# Mutating a nanobody against a Methylocystaceae PepSY domain-containing protein

The target was a PepSY domain-containing protein from Methylocystaceae, possibly a single domain of it: MARRADPSGGVDCLNGREARRAIAEKRAVTLAQALRTARDAWPGEVIDYRLCTYDGRVAYELTLLADDGRVGRVRVSASDGALLGVR

The starting binder was a nanobody (VHH): EVQLVESGGGLVQPGGSLRLSCTTSTSLSNILLMGWYRQAPGKQRELVASILGERKKDYADSMKGRFTISRDNARNTVFLEMNNLTTEDTAVYYCNAETLDRRGNPGDYWGQGTQVTVSS

Predicted starting complex, target first:
Amino acid sequence: MARRADPSGGVDCLNGREARRAIAEKRAVTLAQALRTARDAWPGEVIDYRLCTYDGRVAYELTLLADDGRVGRVRVSASDGALLGVR
Amino acid sequence: EVQLVESGGGLVQPGGSLRLSCTTSTSLSNILLMGWYRQAPGKQRELVASILGERKKDYADSMKGRFTISRDNARNTVFLEMNNLTTEDTAVYYCNAETLDRRGNPGDYWGQGTQVTVSS
């Protein structure tokens, strides 16, 4: 377990099976809960999502498409639905 | 307040096909994510397939190529087409819907399940 810490970018993302298991076991908020937070920060239609681990903590990476075609990436904490970042 | 009703389960021989239906009490345009899950005796419920909106489909690795999720917006129905079934596909199959209304209220709804039994 104790390896050199890797950079967090592009990191260890859960596959769909693992992601839905985390949600079912209530270790992660639902996509709808995460999207509520994301849309408040970056209005758009969600077109993709992932659950990824950053330093042992799980977050949603949401991809949103605005009406004008701009694409936003929003990170939301899977544990409590808090906004972690927008890019 | 969204109701989901599964149908199409039953008994089928190995190698057979079934088509499951999940009819919703609301327009599919109001649903963020539809999914099919299954639970075999003594096992945890697991994802089979999901569809985000109208186009982003995801499948569990063991179901790829055999199962297809699709939507019929006019009938408020999501389907799971299952081909080349084996005894390992025996389970109760559930549909799930996640919603987010205009007021920001999330919803998470499950159907009652439909039994699929693959046996010779």
């Amino acid at each position: 377990m104790a390896r050199r810490a890797d950079p967090s970018g592009g990191v260890d993302c859960l596959n769909g099976r693992e992601a839905r298991r985390a949600i079912a076991e209530k270790r992660a908020v639902t996509l709808a809960q995460a999207l509520r937070t994301a849309r408040d920060a970056w209005p758009g239609e969600v077109i993709d999502y992932r659950l990824c681990t950053y330093d042992g903590r799980v977050a949603y990476e949401l991809t949103l498409l605005a009406d004008d075609g701009r694409v936003g990436r929003v990170r939301v904490s899977a544990s409590d639905g808090a906004l972690l970042g927008v890019r | 307040e969204v109701q989901l009703v599964e149908s199409g389960g039953g008994l089928v021989q190995p190698g057979g096909s079934l088509r499951l239906s999940c009819t919703t009490s609301t327009s599919l345009s109001n649903i963020l994510l539809m999914g099919w899950y299954r639970q075999a005796p003594g096992k945890q419920r697991e994802l089979v397939a999901s569809i985000l909106g109208e186009r982003k489909k995801d499948y569990a690795d063991s179901m790829k190529g055999r199962f297809t999720i699709s939507r019929d917006n006019a009938r408020n129905t999501v389907f799971l087409e299952m081909n080349n079934l084996t005894t390992e596909d025996t389970a109760v199959y559930y549909c799930n819907a996640e919603t987010l209304d205009r007021r920001g209220n999330p919803g998470d709804y499950w159907g009652q399940g439909t039994q699929v039994t693959v046996s010779s």

Numbering runs sequentially along each chain and follows no antibody scheme. The site on the target had a helical part, including Arg20 and the stretch from Leu31 to Arg39 that follows loop residue Thr30, and a strand running from Glu45 to Tyr49. At the outset, the binder's CDR1 and CDR3 lay against the helices, CDR2 met the strand, and framework residues touched the region around target Arg20.

All structures and outcomes here were computed, not measured, with each effect taken from a comparison of predicted interfaces.

## Lys56→Phe

With Lys56→Phe in CDR2, predicted affinity fell. The lysine had formed a salt bridge with target Asp48, whereas the phenylalanine leaned on target Ile47. The new hydrophobic contact apparently did not repay the lost charge pair, and the starting sequence remained the working design.

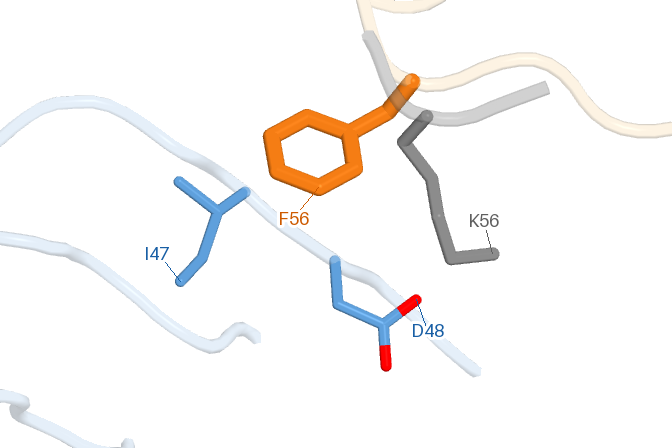
Lys56→Phe beside target Ile47 and Asp48, with the old side chain in gray, the new one in orange and target residues in blue. Here and below, any dashes link polar atoms that lie close in one sampled model; a bond that most other predictions lack is treated as absent in the text.

## Leu32→Ile + Gly53→Asn

Leu32→Ile in CDR1 and Gly53→Asn in CDR2 together raised predicted affinity. Isoleucine kept the leucine's contacts with target Leu31 and Leu35 but let go of Ala32. Asparagine hydrogen-bonded to the backbone of target Ile47, where glycine had made no consistent contact. Binder Lys56 also gained packing and a backbone hydrogen bond at target Tyr49, and binder Asp58 reached target Gly16.

Better engagement of the strand is a plausible explanation, although neither mutation was tested alone. Both entered the working design.

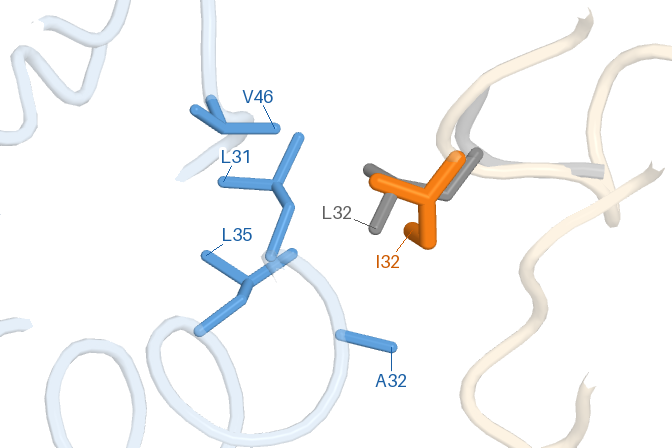
Leu32→Ile with target Leu31, Ala32, Leu35 and Val46.

## Asp108→Tyr

Predicted affinity rose with Asp108→Tyr in CDR3, and the mutation was carried forward. The aspartate had no lasting partner on the target, but the tyrosine lay against target Ile23 and Thr30, probably because its ring could cover surface that a short carboxylate could not. Elsewhere, binder Leu33, Leu47 and Glu98 picked up packing against target Tyr49, Arg17 and Thr30, respectively.

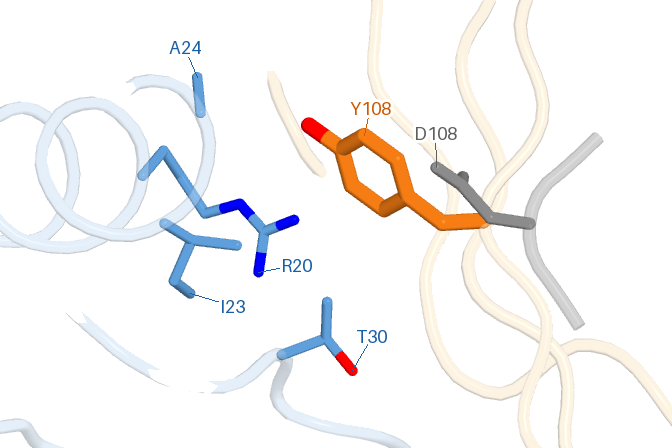
Asp108→Tyr with target Arg20, Ile23, Ala24 and Thr30.

## Leu33→Gly + Gly104→Phe

This candidate combined Leu33→Gly in CDR1 with Gly104→Phe in CDR3, and its predicted affinity fell sharply. Removing the leucine side chain erased its contacts with target Arg20, Leu31 and Tyr49, while Phe104 only grazed target Arg36, as glycine had. Binder Glu98 lost its salt bridge to target Arg20, which now contacted binder Ser50.

A cavity at position 33 or strain at position 104 could each have been responsible. Neither mutation was kept.

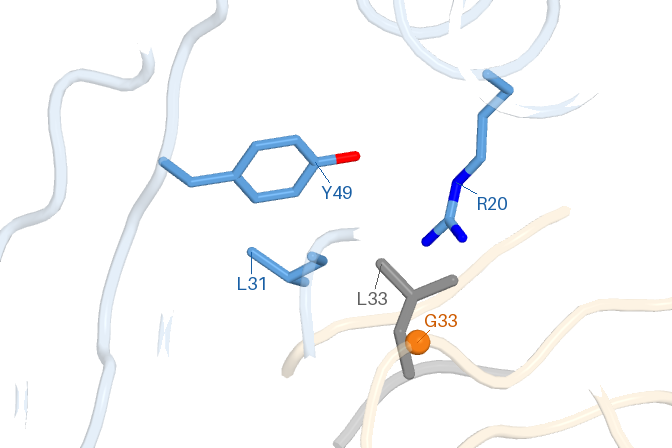
Leu33→Gly with target Arg20, Leu31 and Tyr49.

## Gly104→Pro

On its own, Gly104→Pro caused a large fall in predicted affinity, so glycine stayed. The marginal contact with target Arg36 disappeared, and binder Leu33, Leu47 and Lys56 lost packing against target Tyr49, Arg17 and Asp48, respectively. So small a local contact hardly explains the result. More likely, CDR3 relied on a backbone conformation that glycine allows and the proline ring restricts.

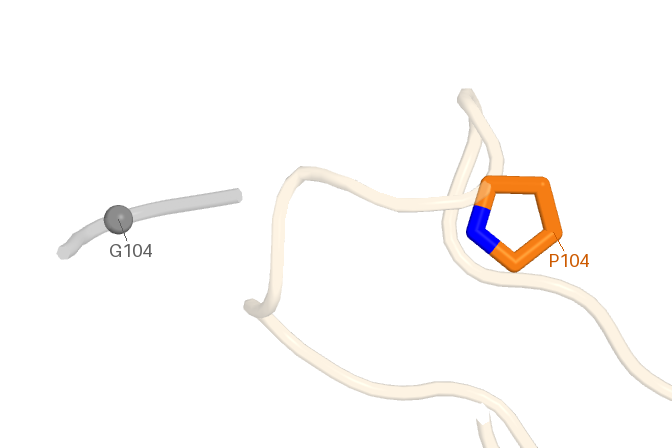
Gly104→Pro, with the old binder laid onto the new pose and no target residue near enough to draw.

## Glu98→Leu

Glu98→Leu in CDR3 lowered predicted affinity steeply and was discarded. The glutamate had formed a salt bridge with target Arg20, rested against Thr30 and Leu31, and hydrogen-bonded to the backbone of Leu31 and Ala32. With leucine, the binder could not be placed reliably, so there were no new contacts to interpret.

Backbone amides at the start of a helix often lack partners, and a carboxylate suits them well. Leucine can neither accept those hydrogen bonds nor pair with arginine, which probably explains the loss.

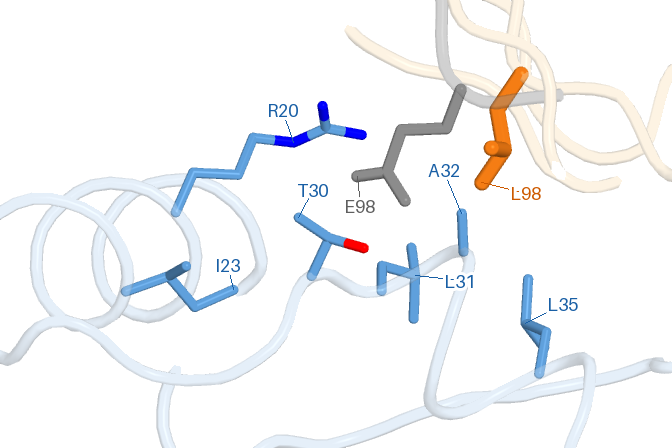
Glu98→Leu with target Arg20, Ile23, Thr30, Leu31, Ala32 and Leu35.

## Leu33→Pro

Leu33→Pro left predicted affinity about the same. Proline retained the contact with target Leu31 but gave up Arg20 and Tyr49. Binder Leu52 now touched target Tyr49, which may have compensated. The position evidently tolerated a compact ring, though the working design kept leucine at this step.

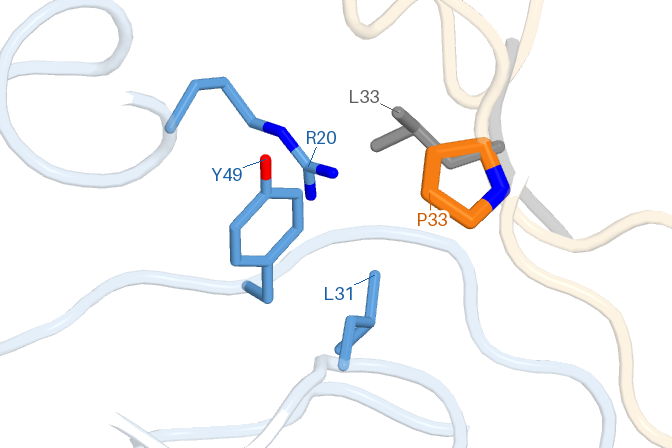
Leu33→Pro with target Arg20, Leu31 and Tyr49.

## Tyr108→Val

Predicted affinity fell with Tyr108→Val, and tyrosine was retained. Where the ring had covered target Ile23 and Thr30, valine only brushed Thr30. The packing by binder Leu33, Leu47 and Glu98 that had arrived with tyrosine also vanished. This suggests that the position needed reach, and that hydrophobic character alone was insufficient.

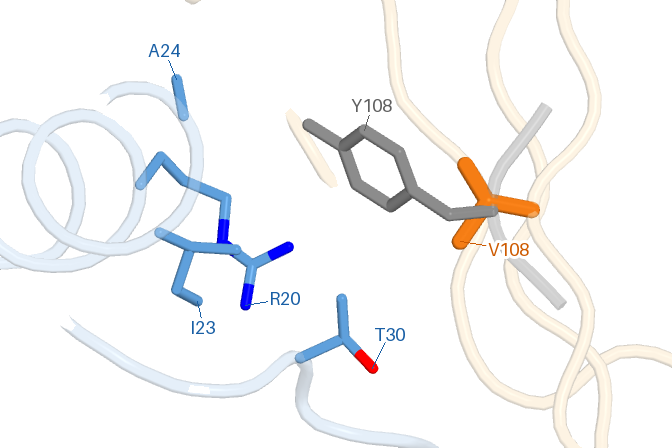
Tyr108→Val with target Arg20, Ile23, Ala24 and Thr30.

## Ile32→Phe

The Ile32→Phe candidate showed a fall in predicted affinity and was set aside. Phenylalanine added target Ala32 to the isoleucine's contacts with Leu31 and Leu35. However, neighbouring binder Leu33 came away from target Leu31 and Tyr49, and binder Glu98 lost its packing against target Thr30. The larger ring seems to have gained contact at the expense of the residues around it.

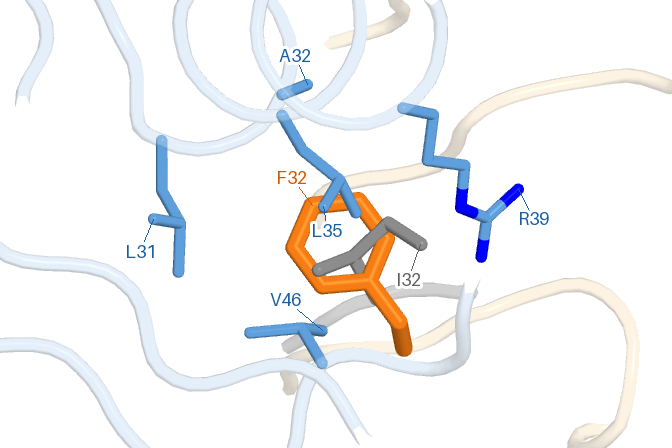
Ile32→Phe with target Leu31, Ala32, Leu35, Arg39 and Val46.

## Thr99→Val

After Thr99→Val in CDR3, predicted affinity was essentially unchanged. These similarly shaped side chains both made only glancing contact with target Ala32, so the hydroxyl probably mattered little to the interface. Threonine stayed.

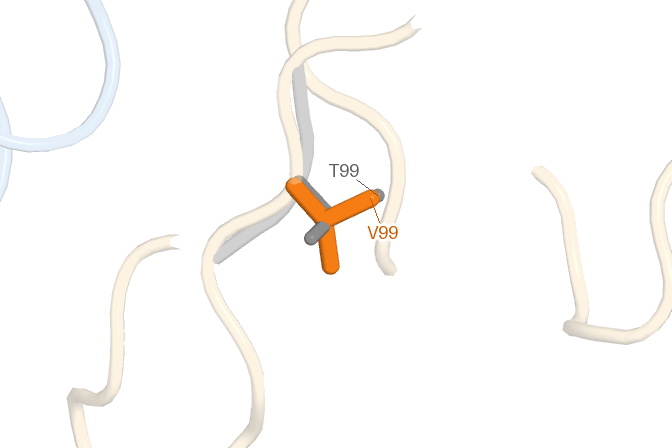
Thr99→Val, with no target residue close enough to be shown.

## Leu52→Ile

Leu52→Ile in CDR2 made no appreciable difference to predicted affinity and was not adopted. Isoleucine lay along target Val46, Ile47 and Asp48, as leucine had, and added Tyr49. Binder Asn53 shifted its hydrogen bond from the backbone of target Ile47 to that of Val46, and binder Arg55 met target Ile47. Meanwhile, binder Lys56 and Asp58 lost packing against target Tyr49 and Gly16, respectively. The gains and losses appear to have cancelled.

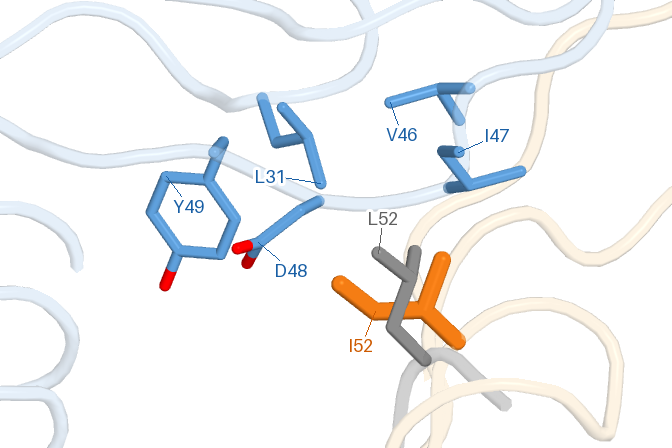
Leu52→Ile with target Leu31, Val46, Ile47, Asp48 and Tyr49.

## Leu33→Trp

With Leu33→Trp, predicted affinity rose, and this candidate became the working design. Tryptophan kept the contacts with target Arg20 and Tyr49 while giving up Leu31. Binder Ile32 gained target Ala32, binder Leu52 gained target Tyr49, and binder Asn53 moved its hydrogen bond to the backbone of target Val46. The binder's framework Leu47 left target Arg17 and Arg20.

An indole offers a broad face for both a guanidinium group and another aromatic ring, which may be why it suited this spot better than leucine.

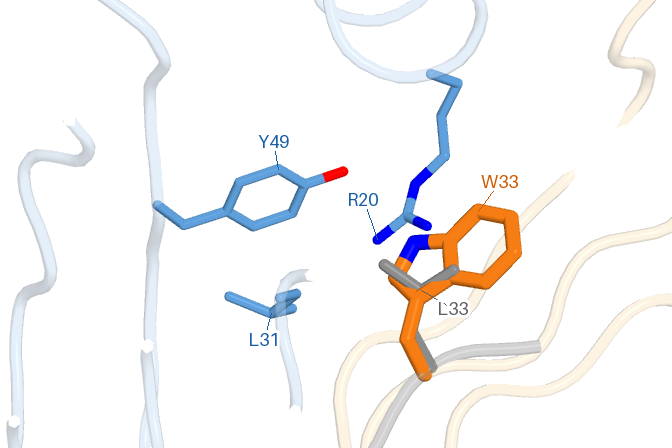
Leu33→Trp with target Arg20, Leu31 and Tyr49.

## Asn53→Arg

Predicted affinity held roughly level with Asn53→Arg. The hydrogen bond to the backbone of target Val46 gave way to packing against that residue and a salt bridge with target Glu45. The charge pair may have only offset the lost bond and the cost of ordering a long side chain. Asparagine was kept.

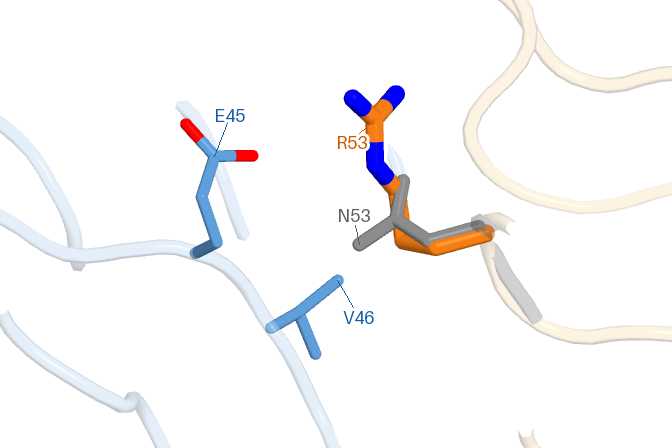
Asn53→Arg with target Glu45 and Val46.

## Trp33→Thr + Asn53→Leu

Pairing Trp33→Thr with Asn53→Leu produced a large fall in predicted affinity, and both were dropped. Threonine merely skimmed target Arg20 and Leu31, in place of the indole's packing against Arg20 and Tyr49. Leucine rested on target Glu45 and Val46 but could not replace the asparagine's hydrogen bond. Binder Leu52 also lost target Tyr49, and binder Glu98 lost a hydrogen bond to target Thr30. Either mutation, or both, could have driven the fall.

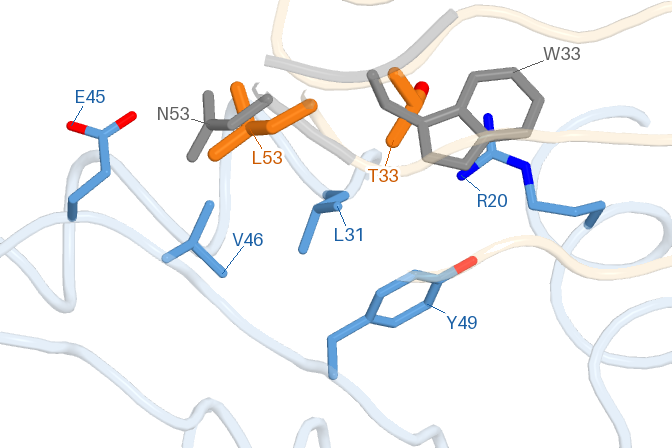
Trp33→Thr + Asn53→Leu with target Arg20, Leu31, Glu45, Val46 and Tyr49.

## Lys56→Arg

Lys56→Arg left predicted affinity about where it was, and lysine remained. Arginine preserved the salt bridge to target Asp48, though without the lysine's packing against it. Taken with the earlier phenylalanine candidate, this points to positive charge as the useful property here.

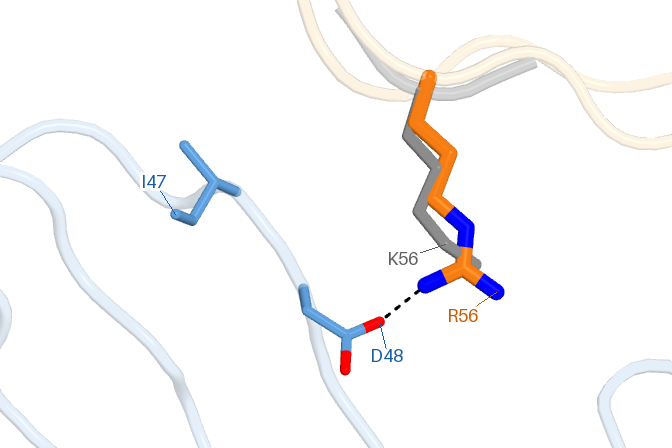
Lys56→Arg with target Ile47 and Asp48.

## Leu52→Lys

Predicted affinity fell a long way with Leu52→Lys, which was not kept. Leucine had stretched along target Val46 through Tyr49, whereas the lysine candidate gave no trustworthy binding geometry. One likely reason is the cost of burying a charge where both leucine and isoleucine had fitted.

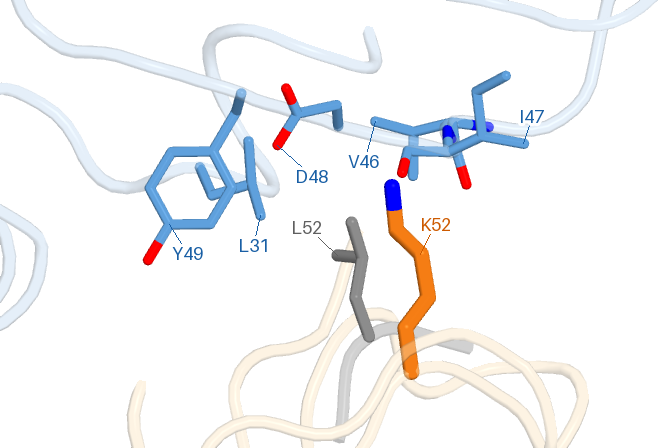
Leu52→Lys, with the variant laid onto the earlier design's pose beside target Leu31, Val46, Ile47, Asp48 and Tyr49.

## The resulting design

The best design overall carried Leu32→Ile + Leu33→Trp + Gly53→Asn + Asp108→Tyr: EVQLVESGGGLVQPGGSLRLSCTTSTSLSNIIWMGWYRQAPGKQRELVASILNERKKDYADSMKGRFTISRDNARNTVFLEMNNLTTEDTAVYYCNAETLDRRGNPGYYWGQGTQVTVSS

Its predicted affinity was far above that of the starting nanobody, and its interface was modelled with confidence.

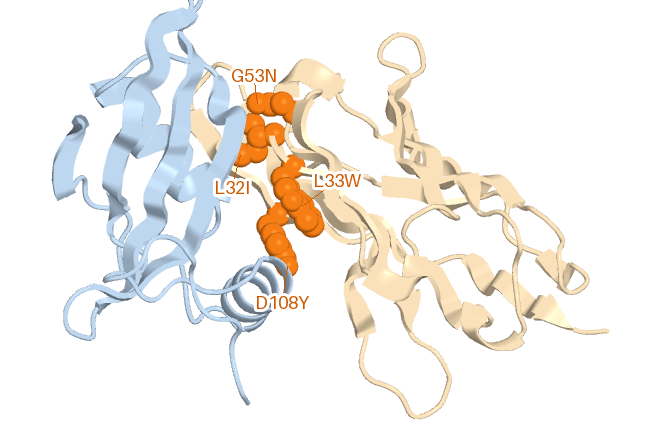
The whole final complex, with the target in pale blue, the binder in pale orange and the side chains that differ from the start as orange spheres.

## What this target wants from a binder

Against the helices, the predictions favor a glutamate at binder position 98, pairing with target Arg20 and the backbone of Leu31 and Ala32. They also favor tryptophan at 33 against target Arg20 and Tyr49, tyrosine at 108 over target Thr30, and a medium-sized aliphatic residue at 32. Binder Leu100 and Pro106 covered the target helix around Arg36, but were never varied.

Along the strand, the predictions favor leucine or isoleucine at binder position 52, asparagine or arginine at 53, and a positive charge at 56 opposite target Asp48.

They argue against replacing the charges at binder positions 56 and 98 with hydrophobic groups, placing lysine at 52, crowding 32 with an aromatic ring, shortening 108, or exchanging the flexible Gly104 for proline.